Interviewer: What is the target, and where does the binder sit on it?

Designer: It is a DUF4142 domain-containing protein from Armatimonadota. The site is mostly helical, combining a hydrophobic stretch near the N-terminus with a surface rich in acidic residues. Every structure and binding outcome here is computed, and none is measured.

Interviewer: The target sequence is: MSRWMCVVSVLLLGGCGSDSSKAGVSAPASSPPTSMGSPATPEERLFESLRSAAFQFAASVTGIESSLEEARGLAASSAVSAETKEALADVIDYLDSAGSIVSELTDIVPSRSDLAVQFKNYKKKRESHALTAEDALADLQECRGLLSSIVESTPVGRASGVEHLLSVIEVNIQDVEGALRTLTEDLD

The starting design, a 63-residue minibinder, is: MSRSSRSSRRREQQEWLDRQLRRLQGYSAEDRERARAILEAAKNASPRARRAVVFAIAFALDN

Folding the sequences together gives this model.
């Protein structure tokens, strides 16, 4: 019963956008490439799956932040219509949501000792992370739909900024799709 | 916003809700019903606010 009180508080406060989320974007720590050879132990396969996905999510966070900055610049531009600014406000909301989600997914790699002790728990968490990544992907796909609609309704040569943003969001989608494939690939 | 855009928004909200409900498979019926009520209330909120609600639900289910 009490575990749900915090959730109700979040719902009641959720009408105010707060950027108090811990959006820690750190430079990815590059380690030497892991051997592509099999056979890795199940623990090694799980660890590599989480690590590879986290690396892709880290790159995706950077890409989404760049898309967000670009969308805000377009929305502030006198060169776009008020109708386009309204659509871009929705794009910005979806990008902000997707960026928050993917930022959380950059921190999914446990220590090797924690993984060994809690192997089944981390296998289940991997499935949960994939579902979370699907939420980010859905947000990016809504952005793609909104931007495509703007491009289709805008005279040729007048949508170049929006077309560029759309092309960058396509890359964001590809990166999240790649990480999602990593999280859903059979380990066994 | 056109009537088509409102229709698209309602579709997006329903799809979002359906995705969240699929995440509840495997929890007790009591937990699923509680989470459903909260998600129904949240579906009209901004994408960011909805994400905060989803995060809070995940904590409640795990603790």
């Amino acid at each position: 019963m009490s575990r749900w009180m915090c959730v109700v508080s979040v719902l009641l406060l959720g009408g105010c956008g707060s950027d108090s989320s811990k959006a820690g974007v750190s430079a990815p720590a590059s380690s030497p490439p892991t051997s592509m050879g099999s056979p890795a132990t199940p623990e090694e396969r799980l660890f590599e799956s989480l690590r590879s996905a986290a690396f892709q999510f880290a790159a995706s966070v950077t890409g989404i932040e760049s898309s967000l900055e670009e969308a805000r610049g377009l929305a502030a531009s006198s060169a776009v219509s008020a109708e386009t600014k309204e659509a871009l406000a929705d794009v910005i909301d979806y990008l902000d949501s997707a960026g928050s989600i993917v930022s959380e997914l950059t921190d999914i790699v446990p220590s090797r000792s924690d993984l060994a002790v809690q192997f089944k728990n981390y296998k289940k968490k991997r499935e949960s992370h994939a579902l979370t990544a699907e939420d980010a992907l859905a947000d990016l796909q809504e952005c793609r739909g909104l931007l495509s609609s703007i491009v289709e309704s805008t005279p040729v040569g007048r949508a170049s900024g929006v077309e560029h943003l759309l092309s960058v969001i396509e890359v964001n989608i590809q990166d999240v799709e790649g990480a999602l494939r990593t999280l859903t690939e059979d380990l066994d | 916003m056109s009537r088509s855009s409102r229709s698209s928004r309602r579709r997006e909200q329903q799809e979002w809700l359906d995705r969240q409900l699929r995440r509840l498979q495997g929890y007790s019926a009591e937990d699923r019903e509680r989470a459903r009520a909260i998600l129904e209330a949240a579906k009209n909120a901004s994408p960011r606010a909805r994400r905060a609600v989803v995060f809070a639900i995940a904590f409640a289910l795990d603790n």

Each candidate is compared with the template, meaning the best design so far. What does the binder mutation F55A do?

Designer: It is predicted to be harmful. F55, in helix 3, has no consistent target contact, yet the alanine candidate cannot be placed reliably on the target. The contacts don't explain this; perhaps the ring supports the binder's own fold.

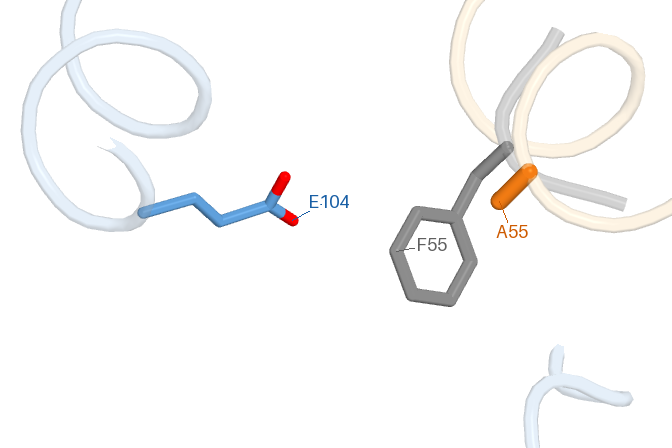
F55A, with the old side chain in gray, the new one in orange and target E104 in blue. Here and below, any dashes link polar atoms that lie close in one sampled model; the text goes by what most predictions agree on, which may be fewer bonds.

Interviewer: What about L61D, further along that helix?

Designer: That candidate is a far poorer predicted binder. L61 rests against target W4, and with aspartate no convincing binding arrangement emerges. A small, charged group is probably ill suited to covering tryptophan's ring.

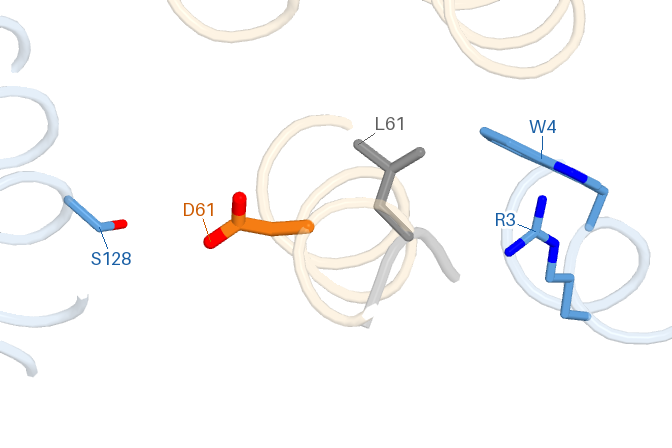
L61D laid onto the template's pose, with target R3, W4 and S128.

Interviewer: And reversing a charge in helix 1, with E12R?

Designer: It is predicted to be harmless but no improvement, so the template stays. E12 hydrogen-bonds to target Y94 and touches Y94 and E142, but lies near the like-charged D139. R12 gives up Y94 and forms a salt bridge with E142, while binder R11 loses its own bridge there. The gains and losses may cancel.

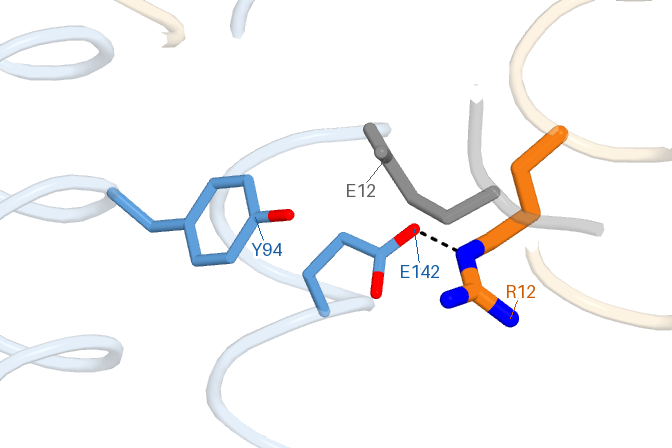
E12R with target Y94 and E142.

Interviewer: How does R50I in helix 3 fare?

Designer: It is predicted to destabilize the complex greatly. R50 only grazes target Y94, yet isoleucine leaves the binder's placement uncertain. So slight a contact doesn't account for so large an effect.

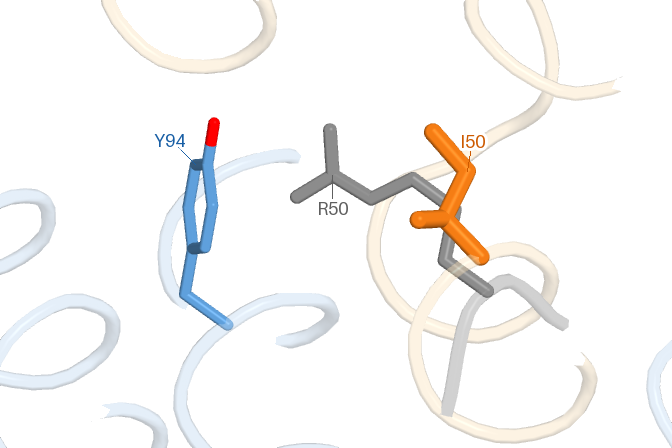
R50I overlaid on the template's pose, with target Y94.

Interviewer: What happens with A56I, in the same helix?

Designer: This is computed to be unfavorable. A56 nestles against target V7 and V10, whereas the isoleucine candidate has no dependable docking position. Those neighbors are hydrophobic, but there may be too little room for a branched side chain.

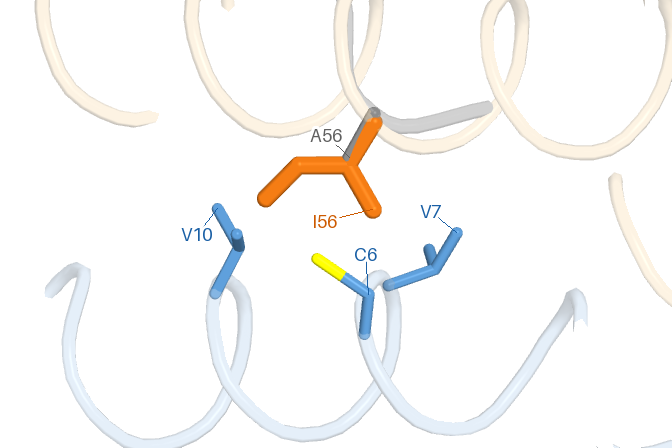
A56I laid onto the template's pose, with target C6, V7 and V10.

Interviewer: And S8R, in helix 1?

Designer: It is predicted to be helpful and enters the template. Serine makes no lasting target contact, while arginine forms a salt bridge with target E142 and lies against G145 and L146. Binder R11 loses its bridge to E142, so the benefit may come from pairing that charge while adding packing.

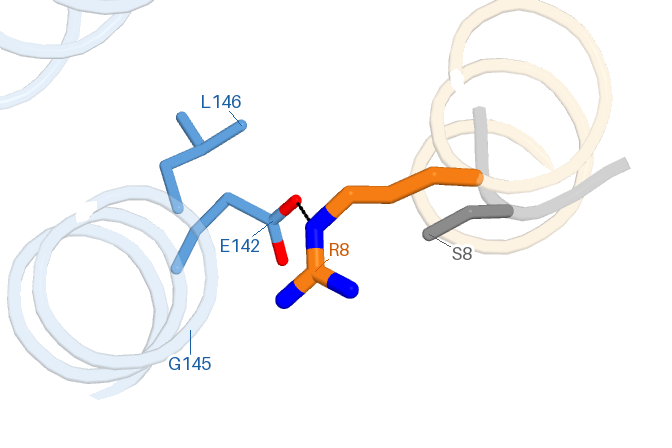
S8R with target E142, G145 and L146.

Interviewer: What does Q20L do, later in helix 1?

Designer: It is computed to be strongly unfavorable. Q20 hydrogen-bonds to target D135, and with leucine the binder has no well-defined place on the target. A likely difficulty is putting a nonpolar group beside a carboxylate, which prefers water or polar partners.

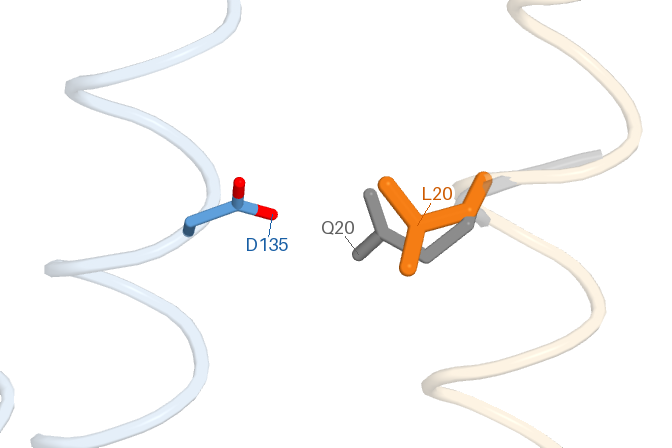
Q20L overlaid on the template's pose, with target D135.

Interviewer: How about D31Y in helix 2?

Designer: The result is a poorer predicted binder. D31 forms a salt bridge with target R3, while tyrosine finds no steady partner. The binder also shifts: its R34 leaves target W4, and its I38 leaves W4 and V7. That suggests the charge pair helps position helix 2.

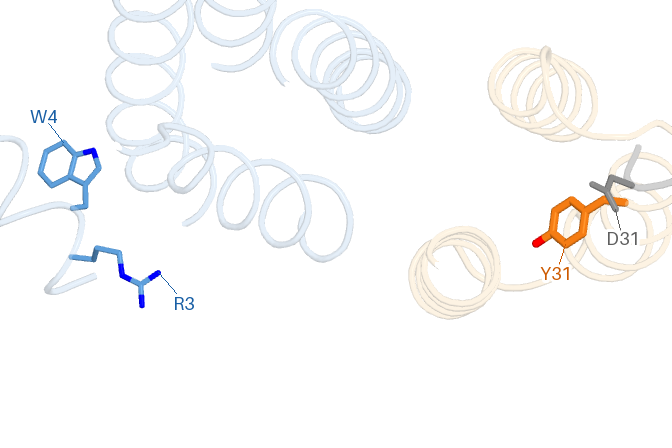
D31Y with target R3 and W4.

Interviewer: And R48H, near the start of helix 3?

Designer: That mutation is predicted to be harmful. R48 makes a hydrogen bond to target S21 and a salt bridge with D96. Histidine still touches D96 but makes neither bond, plausibly because it is shorter and mostly uncharged.

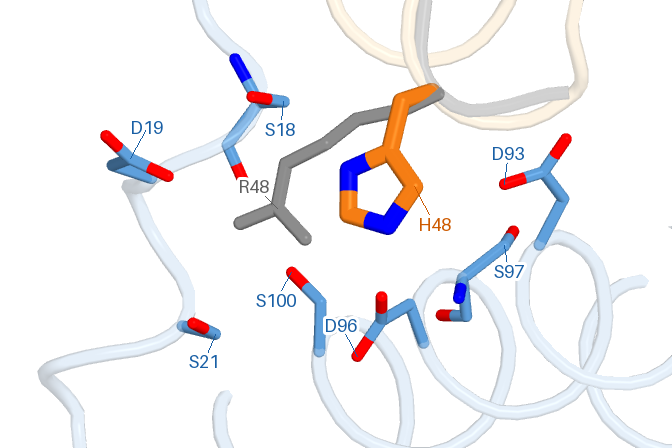
R48H with target residues including S21, D93, D96 and S97.

Interviewer: What about A45L, in the loop before helix 3?

Designer: It is predicted to stabilize the complex, and joins S8R in the template. Alanine has no regular target contact, but leucine reaches target G14, where the lack of a side chain presumably leaves space to fill. Binder V53 also gains packing with target V10, and binder R23 a hydrogen bond to the backbone of target L131, although binder Q20 loses its bond to target D135.

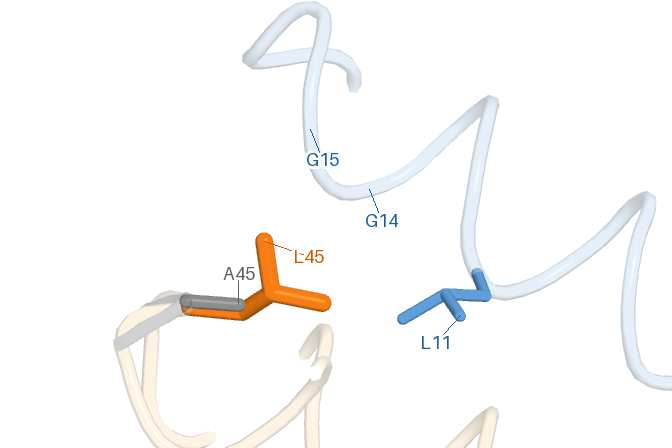
A45L with target L11, G14 and G15.

Interviewer: How does R51H in helix 3 turn out?

Designer: This candidate is a far better predicted binder and becomes the template. Both side chains lean on target I101, but histidine replaces the salt bridge to E104 with a hydrogen bond. Binder Q20 regains its bond to target D135, and binder R48 now touches target S97. The compact ring may seat the helix better, though the contacts don't fully explain the size of the gain.

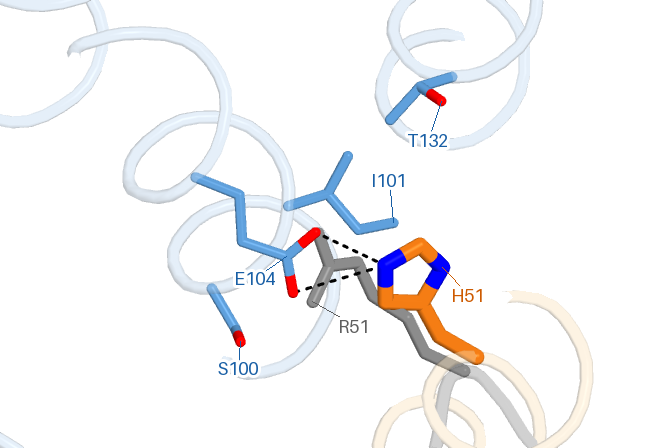
R51H with target S100, I101, E104 and T132.

Interviewer: What if helix 1 gets its serine back, with R8S?

Designer: The reversal is computed to be unfavorable, so R8 stays. Serine loses the salt bridge to target E142 and the packing against G145 and L146. Arginine's reach and charge seem to matter in this template too.

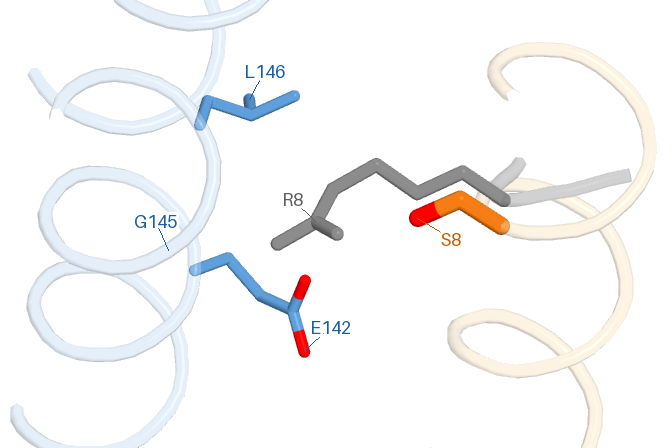
R8S with target E142, G145 and L146.

Interviewer: And Q20H, in the same helix?

Designer: It is computed to be about neutral, and the template keeps glutamine. The hydrogen bond to target D135 gives way to a glancing touch. Given the leucine result, polarity here may matter more than that particular bond.

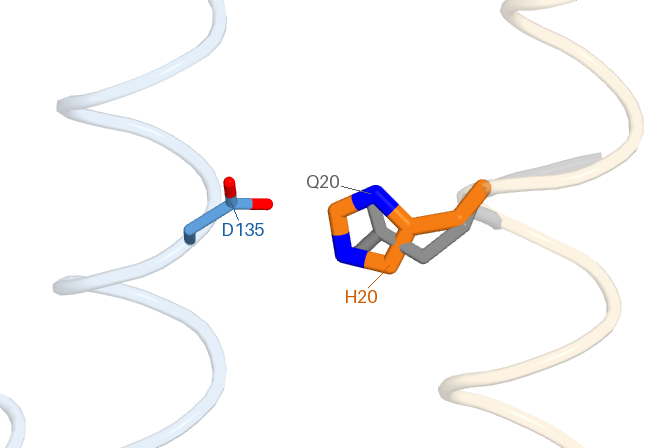
Q20H with target D135.

Interviewer: What does R34I do in helix 2?

Designer: It is predicted to be harmless, with no gain to carry forward. Arginine and isoleucine both lie against target W4, and in this candidate binder D31 touches that ring as well. Position 34 apparently supplies packing surface, with no need for a charge.

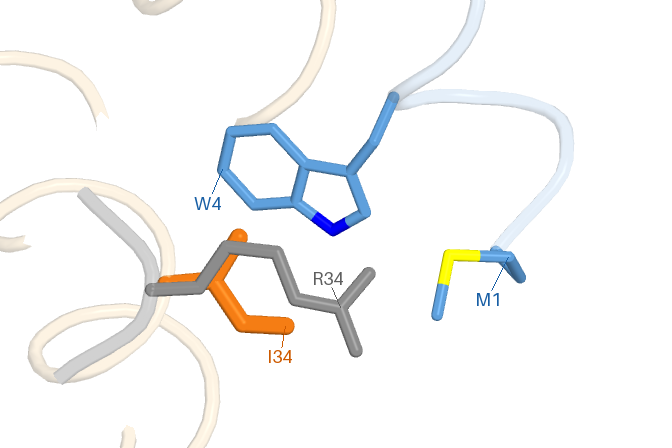
R34I with target M1 and W4.

Interviewer: How about R23K in helix 1?

Designer: It is an equally good predicted binder, more or less, and the template is unchanged. R23 touches target L131, hydrogen-bonds to its backbone, and forms salt bridges with E134 and D135. Lysine keeps the L131 packing and the D135 bridge, which may suffice. A new bridge from binder R48 to target D19 could also compensate.

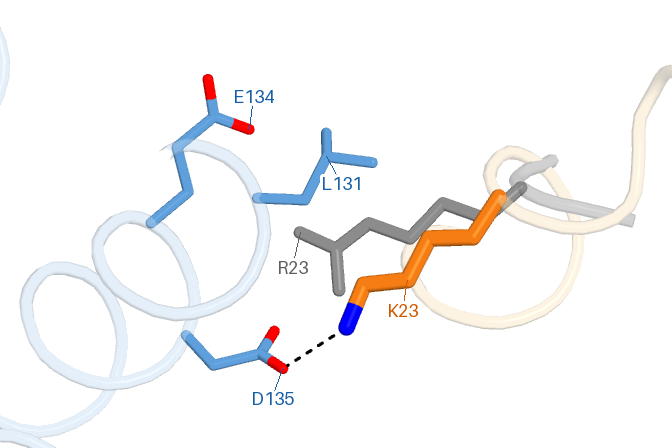
R23K with target L131, E134 and D135.

Interviewer: And R48Q in helix 3?

Designer: It is predicted to destabilize the complex. Glutamine keeps the contact with target S97 and adds a hydrogen bond to S100, but gives up the D96 salt bridge. Binder R23 also loses its bridge to target E134. With histidine falling short too, position 48 seems to need its positive charge.

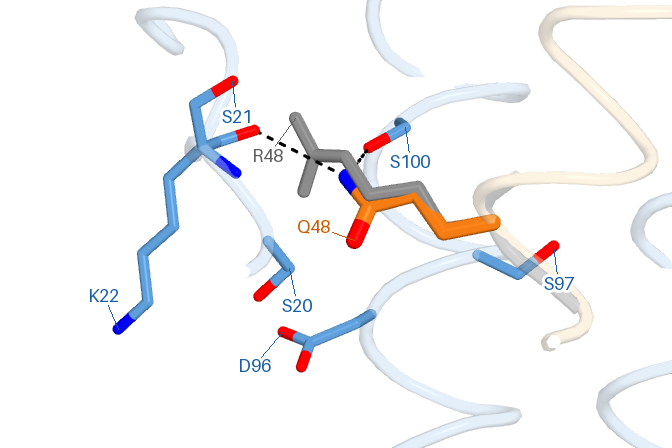
R48Q with target residues including D96, S97 and S100.

Interviewer: Which design comes out best overall?

Designer: The one carrying S8R, A45L and R51H. It is a far better predicted binder than the start, and its interface is modelled with confidence.

Its sequence is: MSRSSRSRRRREQQEWLDRQLRRLQGYSAEDRERARAILEAAKNLSPRARHAVVFAIAFALDN

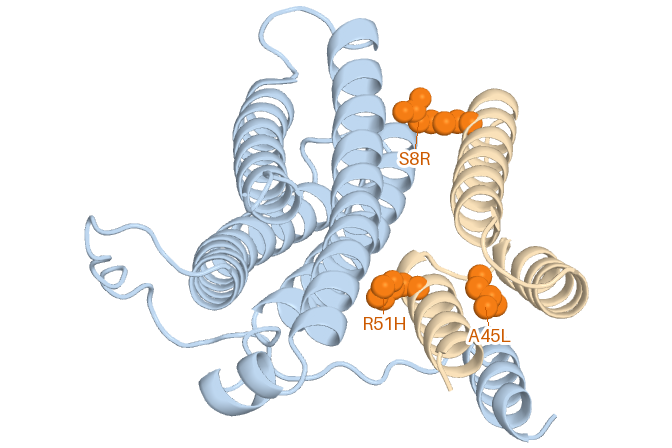
The whole final complex, with the target in pale blue, the binder in pale orange and the side chains from S8R, A45L and R51H as orange spheres.

Interviewer: So what does this target want from a binder?

Designer: Along the target's N-terminal helix, the predictions favor hydrophobic side chains sized to fit: binder L61 on target W4, a small A56 against V7 and V10, and L45 reaching G14. Binder I38, V53 and I57 also line this face, though no mutation tests them. Position 34 accepts arginine or isoleucine, while aspartate at 31 pairs with target R3.

On the acidic surface, they favor arginine at binder positions 8 and 48, facing target E142 and D96. Near target D135, position 23 takes arginine or lysine, and position 20 glutamine or histidine. Positive charge is not preferred everywhere: it brings no gain at 12, and at 51 histidine is predicted to do far better than arginine against target I101 and E104.

The predictions argue against aspartate at 61, leucine at 20, tyrosine at 31, extra bulk at 56, and losing the charge at 8 or 48. They also favor keeping binder R50 and F55, even though these make little or no contact with the target.